# Side-chain swaps in a nanobody against a Spirochaetes nucleotidyltransferase domain protein

The target is the nucleotidyltransferase domain protein from Spirochaetes bacterium ADurb.Bin110.

Target sequence: MTNKIEYLDRIMDKLGELNIYKVILFGSYANGSADEESDIDLIVILDEDYSPKDYDDWLEIKMKVRRVLREINNDVALNLLVYTRPQYEMIRNEMNSFQKEIHETGKVLYEKAS

Starting nanobody, numbered sequentially along the chain: QVQLAESGGGLVQAGGSLRLSCAASGRNFSFDGMGWFRQAPGKERDFVAGIEVGFGLTYYADSVKGRFTITRDNYKNTLYLQMDSLKPEDTAVYYCKGGAINFRTDETYDVWGQGTLVTVSS

Every structure and outcome here is a computed prediction, and none comes from measurement.

## CDR1 and CDR3 along the target helix

The first variant is D32->E in CDR1. Relative to the starting design, our initial baseline, it makes the predicted interaction neither stronger nor weaker. Binder D32 rests against target W58 and forms a salt bridge with target K62. Glutamate, one methylene longer, keeps both and also reaches target L59, while binder F103 stops leaning on target N73. Either acid seems able to serve this lysine, and the baseline stays.

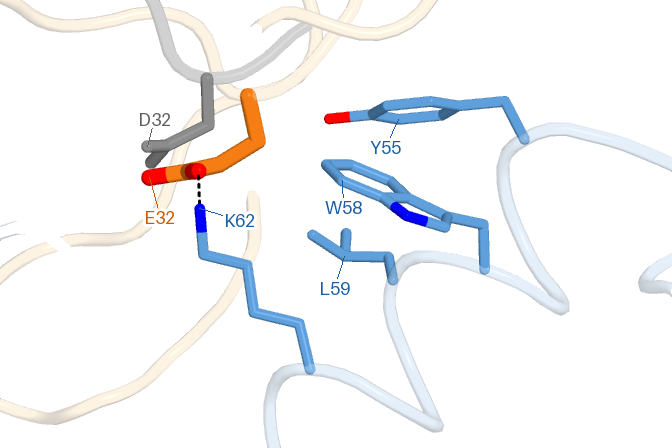
D32->E beside target Y55, W58, L59 and K62, with the old side chain gray, the new one orange and target residues blue. Each close-up shows one of several predicted models, with close polar atoms joined by dashes; the text follows the consensus of the predictions, so the two can differ.

The computed effect of G99->H, in CDR3, is neutral. The glycine only grazes target Y55, whereas histidine lays its ring on target L59. Binder D106 also gains target N73, but binder I101 loses target L59 and M63, and binder F103 loses target R66. The loop appears to trade one set of contacts for another, and the swap is not kept.

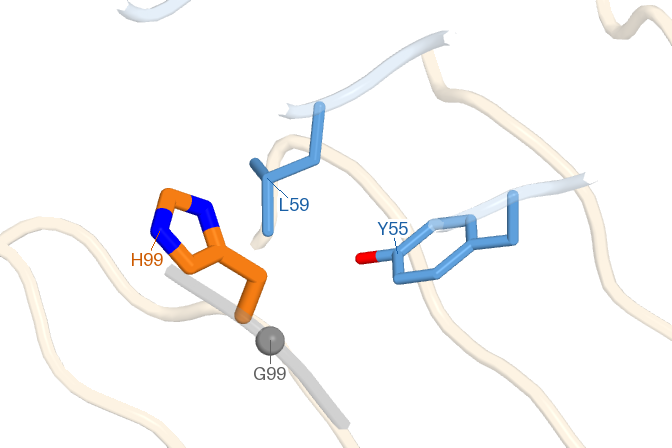
G99->H with target Y55 and L59.

With N102->D, the modelled association seems to hold. Neither the amide nor the acid at this CDR3 position makes lasting contact with the target, which may explain why the added charge earns nothing. Binder I101 and F103 lose packing against target L59 and N73, respectively, at no evident cost. The baseline keeps N102.

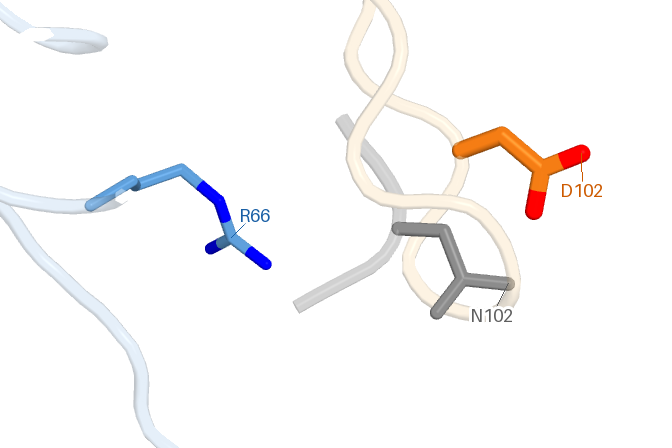
N102->D with target R66.

## CDR2 and the surrounding loops

Once G33->A, F55->Y, F103->L and R104->E are combined, binding is expected to decrease relative to the baseline. Binder F55 sits in a largely hydrophobic patch of target I43, Y83, I91, F98 and Q99. Tyrosine keeps the backbone hydrogen bond to target Y83 but loses I43 and Q99, perhaps because its hydroxyl is awkward to accommodate.

In CDR3, leucine gives up binder F103's contacts with target R66 and N73, and E104 finds no stable partner. Binder A33 does settle against target Y55 and W58, while binder Y59 and I101 each shed some packing. No single swap can take the blame, and all are dropped.

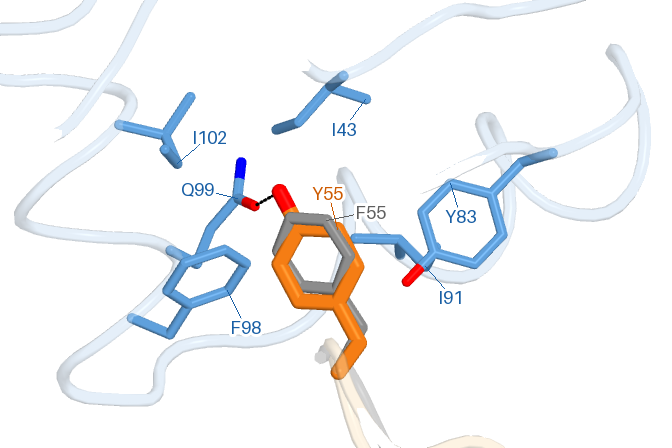
F55->Y among target I43, Y83, I91, F98, Q99 and I102.

Introducing G33->A, F55->Y, L57->R and R104->G sharply decreases predicted affinity. The nanobody can no longer be placed reliably, so there are no new contacts to read. In the baseline, binder L57 lies against target Y83, Q87 and I91. A long, charged arginine could suit that surface poorly, though the accompanying swaps make this a guess. The baseline stands.

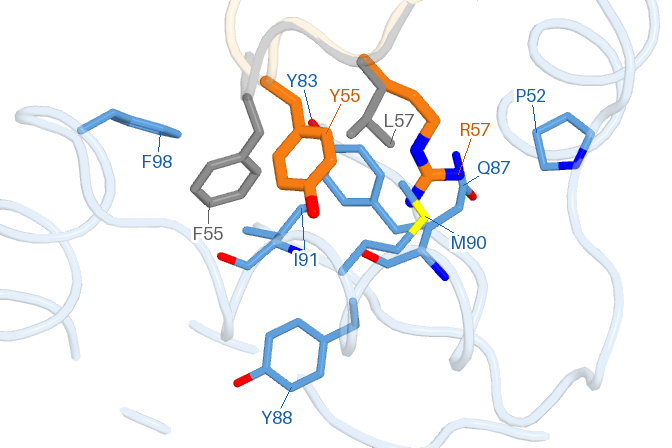
F55->Y and L57->R laid onto the baseline pose, near target P52, Y83, Q87, Y88, M90, I91 and F98.

Here's my read on the prediction for R104->K: probably no real difference. Binder R104 only brushes target N74, and lysine holds on to nothing consistently. Exchanging one positive side chain for another at the fringe of the interface plausibly matters little, so arginine stays.

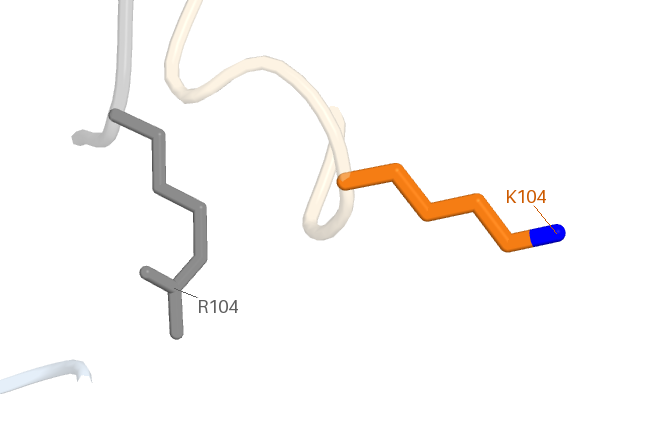
R104->K, with the old binder laid onto the new pose and no target residue close enough to draw.

Relative to the baseline, the combination of D32->S, G33->I, E52->M and D106->L makes the predicted interaction far weaker. No dependable binding geometry emerges, but the old contacts show what is at stake. Binder D32 pairs with target K62, binder E52 hydrogen-bonds to target Y83, and binder D106 lies against target R70. Removing these acids could be the problem, as could a branched isoleucine where glycine was. None is carried forward.

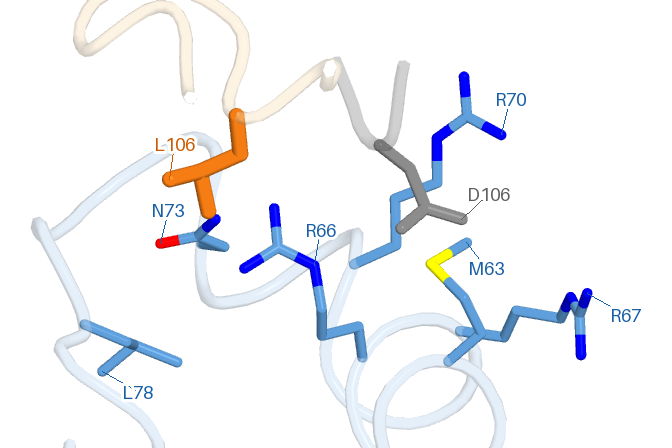
D106->L laid onto the baseline pose, with target M63, R66, R67, R70, N73 and L78.

## CDR3 and the target's basic residues

The predicted effect of R104->G alone is neutral, and the baseline is unchanged. Deleting the side chain costs only its glancing contact with target N74. This suggests that the arginine is dispensable, and that the earlier variant containing R104->G owes its large drop to the other swaps or to their combination.

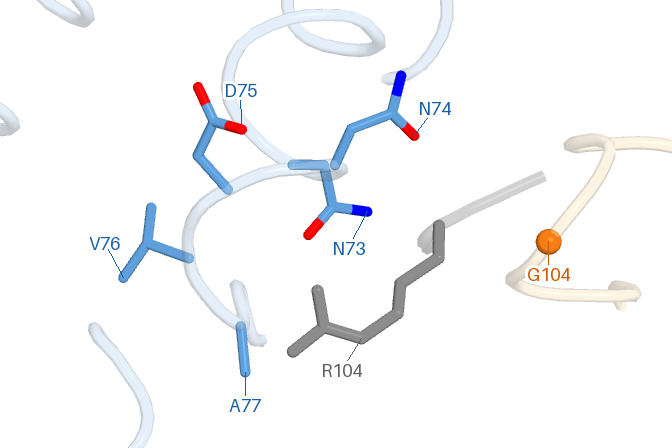
R104->G near target N73, N74, D75, V76 and A77.

With D32->E, G99->H, D106->E and T108->D together, the modelled association seems to improve. Binder E32 still lies against target W58 and K62, but its salt bridge now goes to target R66. Binder H99 rests on target L59 and makes a backbone hydrogen bond to target Y55. Binder position 108 exchanges packing on target L59 for a salt bridge with target R70, while binder E106 only skims target R70 and N73. Binder I101 and F103 lose the same contacts as with G99->H alone.

Acids facing a helix that presents K62, R66 and R70 make chemical sense. Still, D32->E and G99->H are each neutral alone and the other two are never isolated, so the credit belongs to the set. All four enter the new baseline.

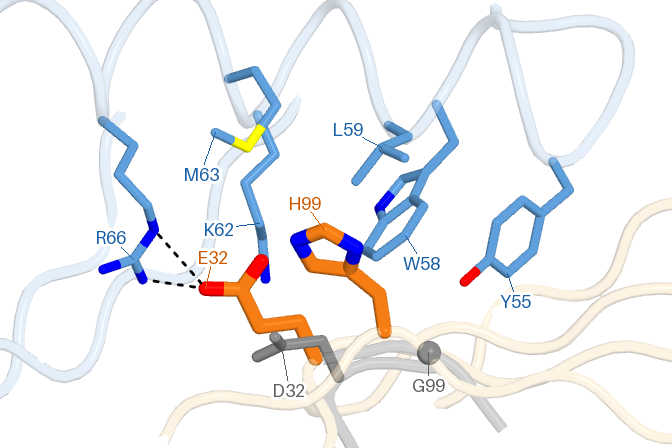
D32->E and G99->H against target Y55, W58, L59, K62, M63 and R66.

## CDR2 around target W58 and Y83

With F55->I in place, binding is expected to fall far below this baseline. The prediction no longer settles on a trustworthy arrangement of the two proteins. Isoleucine is hydrophobic too, but it is shorter and branches close to the backbone, so it probably cannot span the patch around target I43, Y83, I91 and F98 as a flat ring does. Binder F55 stays.

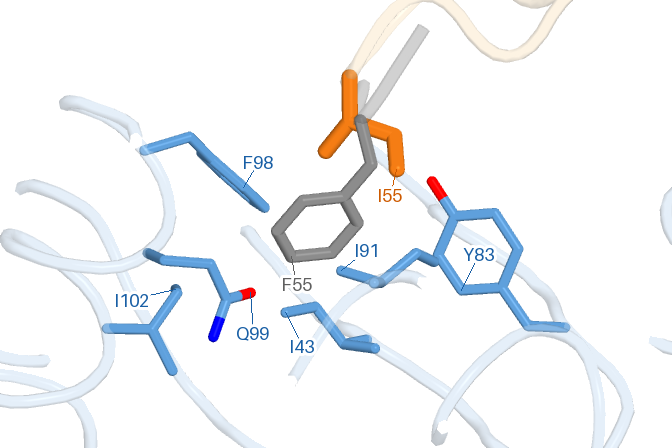
F55->I among target I43, Y83, I91, F98, Q99 and I102.

Introducing E52->N greatly decreases computed affinity and leaves the binder's placement uncertain. Binder E52 lies along target W58 and hydrogen-bonds to target Y83. Asparagine can form hydrogen bonds too, but it is shorter and uncharged, so reach, charge or both may matter. The earlier variant containing E52->M fits that reading without proving it. Glutamate is retained.

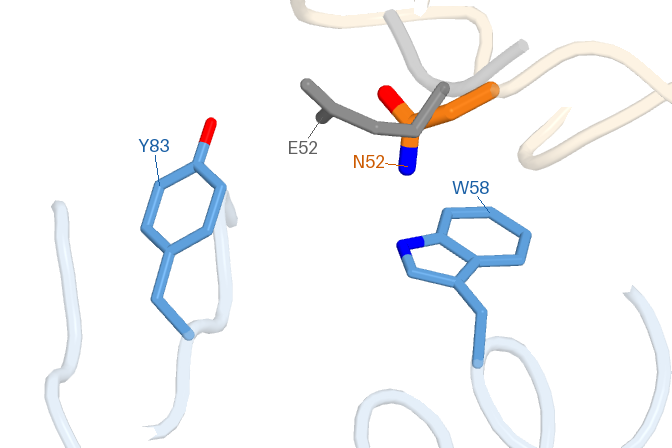
E52->N with target W58 and Y83.

My read on G33->H, L57->M, Y59->F and E106->D together: probably a large loss in predicted affinity. There is no credible complex to inspect. In the baseline, binder L57 nestles against target Y83, Q87, M90 and I91, and binder Y59 touches target P52 and W58 while hydrogen-bonding to Q87. Phenylalanine cannot make that bond, and histidine at binder position 33 might crowd target Y55 and W58. E106->D merely restores the starting residue. The causes cannot be separated, and the set is discarded.

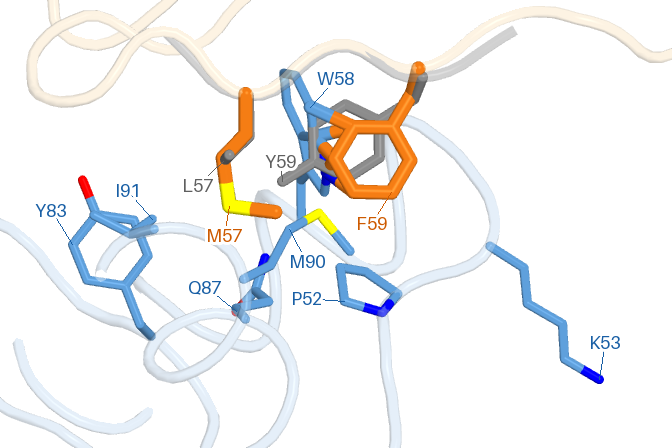
L57->M and Y59->F with target P52, K53, W58, Y83, Q87, M90 and I91.

Relative to the baseline, Y59->M makes the predicted interaction stronger. Methionine gives up the hydrogen bond to target Q87, keeps target P52 and W58, and adds target D54. Binder F55 also picks up target L81, M95 and S97, so a flexible side chain at 59 may let CDR2 seat more snugly. The Q87 bond thus looks expendable, and its loss alone is unlikely to explain the previous variant. M59 joins the baseline.

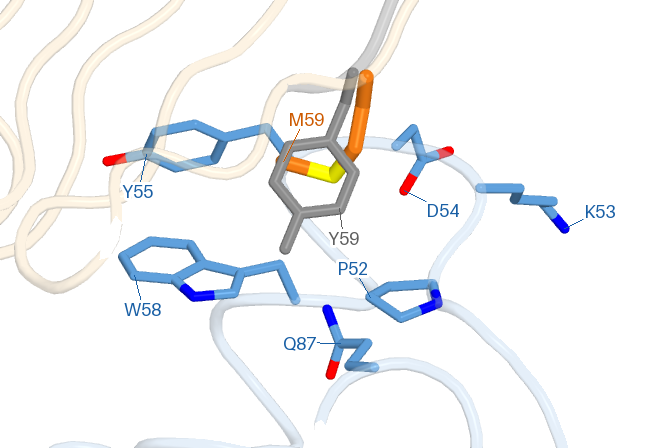
Y59->M beside target P52, K53, D54, Y55, W58 and Q87.

## The base of CDR3 and the CDR1 edge

The computed effect of K97->W is strongly detrimental. Binder K97 leans on target Y55, and tryptophan keeps that contact while adding target L59. Elsewhere, however, binder F47 loses target D54, and binder F55 loses target L81 and M95. The bulky indole may shift the whole nanobody, or the lost charge may matter. An extra local contact is no guarantee of a better interface, and lysine stays.

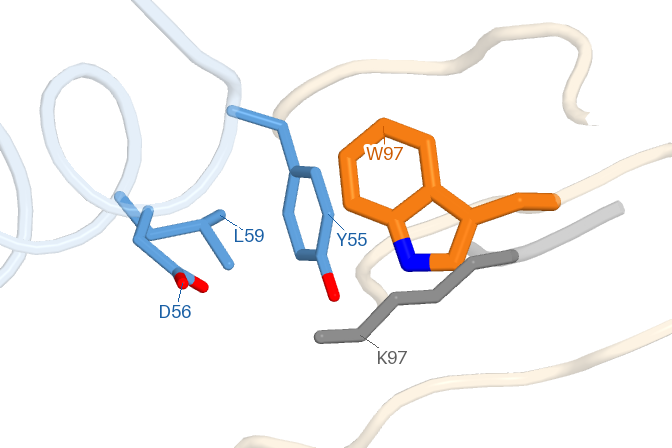
K97->W with target Y55, D56 and L59.

With E32->Y, the modelled association seems to deteriorate severely. In the current baseline, binder E32 forms salt bridges with both target K62 and R66 and touches target W58. Tyrosine lies against target L59 and K62 but cannot replace the ion pairs, and binder F55 loses target L81, M95 and S97. Since both aspartate and glutamate are tolerated here, negative charge is the likely requirement. E32 remains.

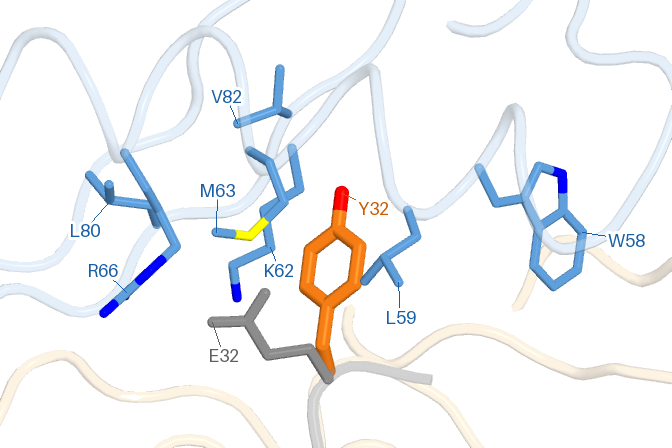
E32->Y among target W58, L59, K62, M63, R66, L80 and V82.

Once S30->R is added, binding is expected to increase over the baseline. The serine has no persistent partner, whereas arginine reaches out to hydrogen-bond with the backbone of target L78. Binder E106 also gains packing against target A77. A long hydrogen-bond donor seems to bring an idle CDR1 position into the interface, and the swap is kept.

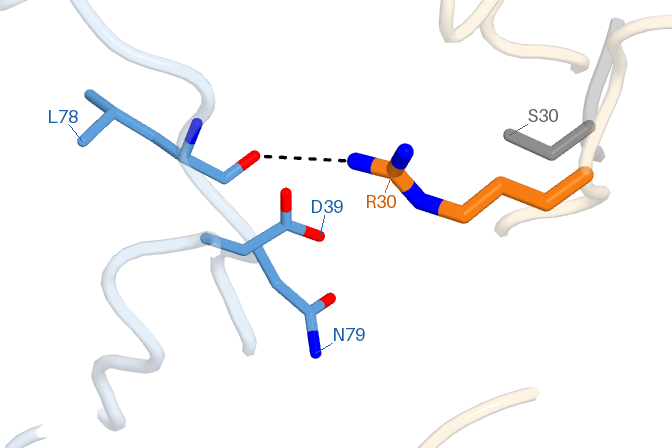
S30->R near target D39, L78 and N79.

## The whole interface

The best design carries S30->R, D32->E, Y59->M, G99->H, D106->E and T108->D. It is predicted to bind far better than the starting nanobody, with a confidently modelled interface.

Final sequence: QVQLAESGGGLVQAGGSLRLSCAASGRNFRFEGMGWFRQAPGKERDFVAGIEVGFGLTMYADSVKGRFTITRDNYKNTLYLQMDSLKPEDTAVYYCKGHAINFRTEEDYDVWGQGTLVTVSS

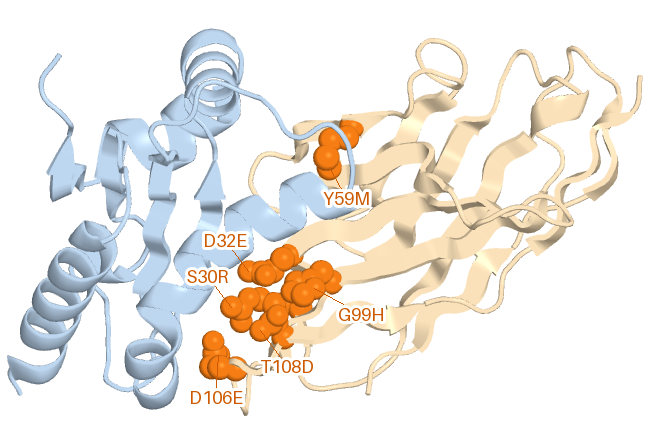
The final complex, with the target pale blue, the binder pale orange and side chains that differ from the start as orange spheres.

On the target's hydrophobic patch around Y83, I91 and F98, the predictions favor a phenylalanine ring at binder position 55, with L57 alongside. They also favor glutamate at binder 52, linking target W58 and Y83, and methionine over tyrosine at binder 59.

Along the target helix, they favor an acid at binder 32 facing target K62 and R66, and lysine at binder 97 against target Y55. Binder H99 on target Y55 and L59, E106 by target N73, and D108 opposite target R70 are supported only as part of a set. At the edge, arginine at binder 30 supplies a long donor for the target backbone, while the single swaps at binder 102 and 104 make little difference.

The predictions argue against isoleucine at binder 55, asparagine at 52, and large aromatics at 32 or 97. Glycine is also the cautious choice at binder 33: every variant that enlarges it fares worse, although always in the company of other swaps.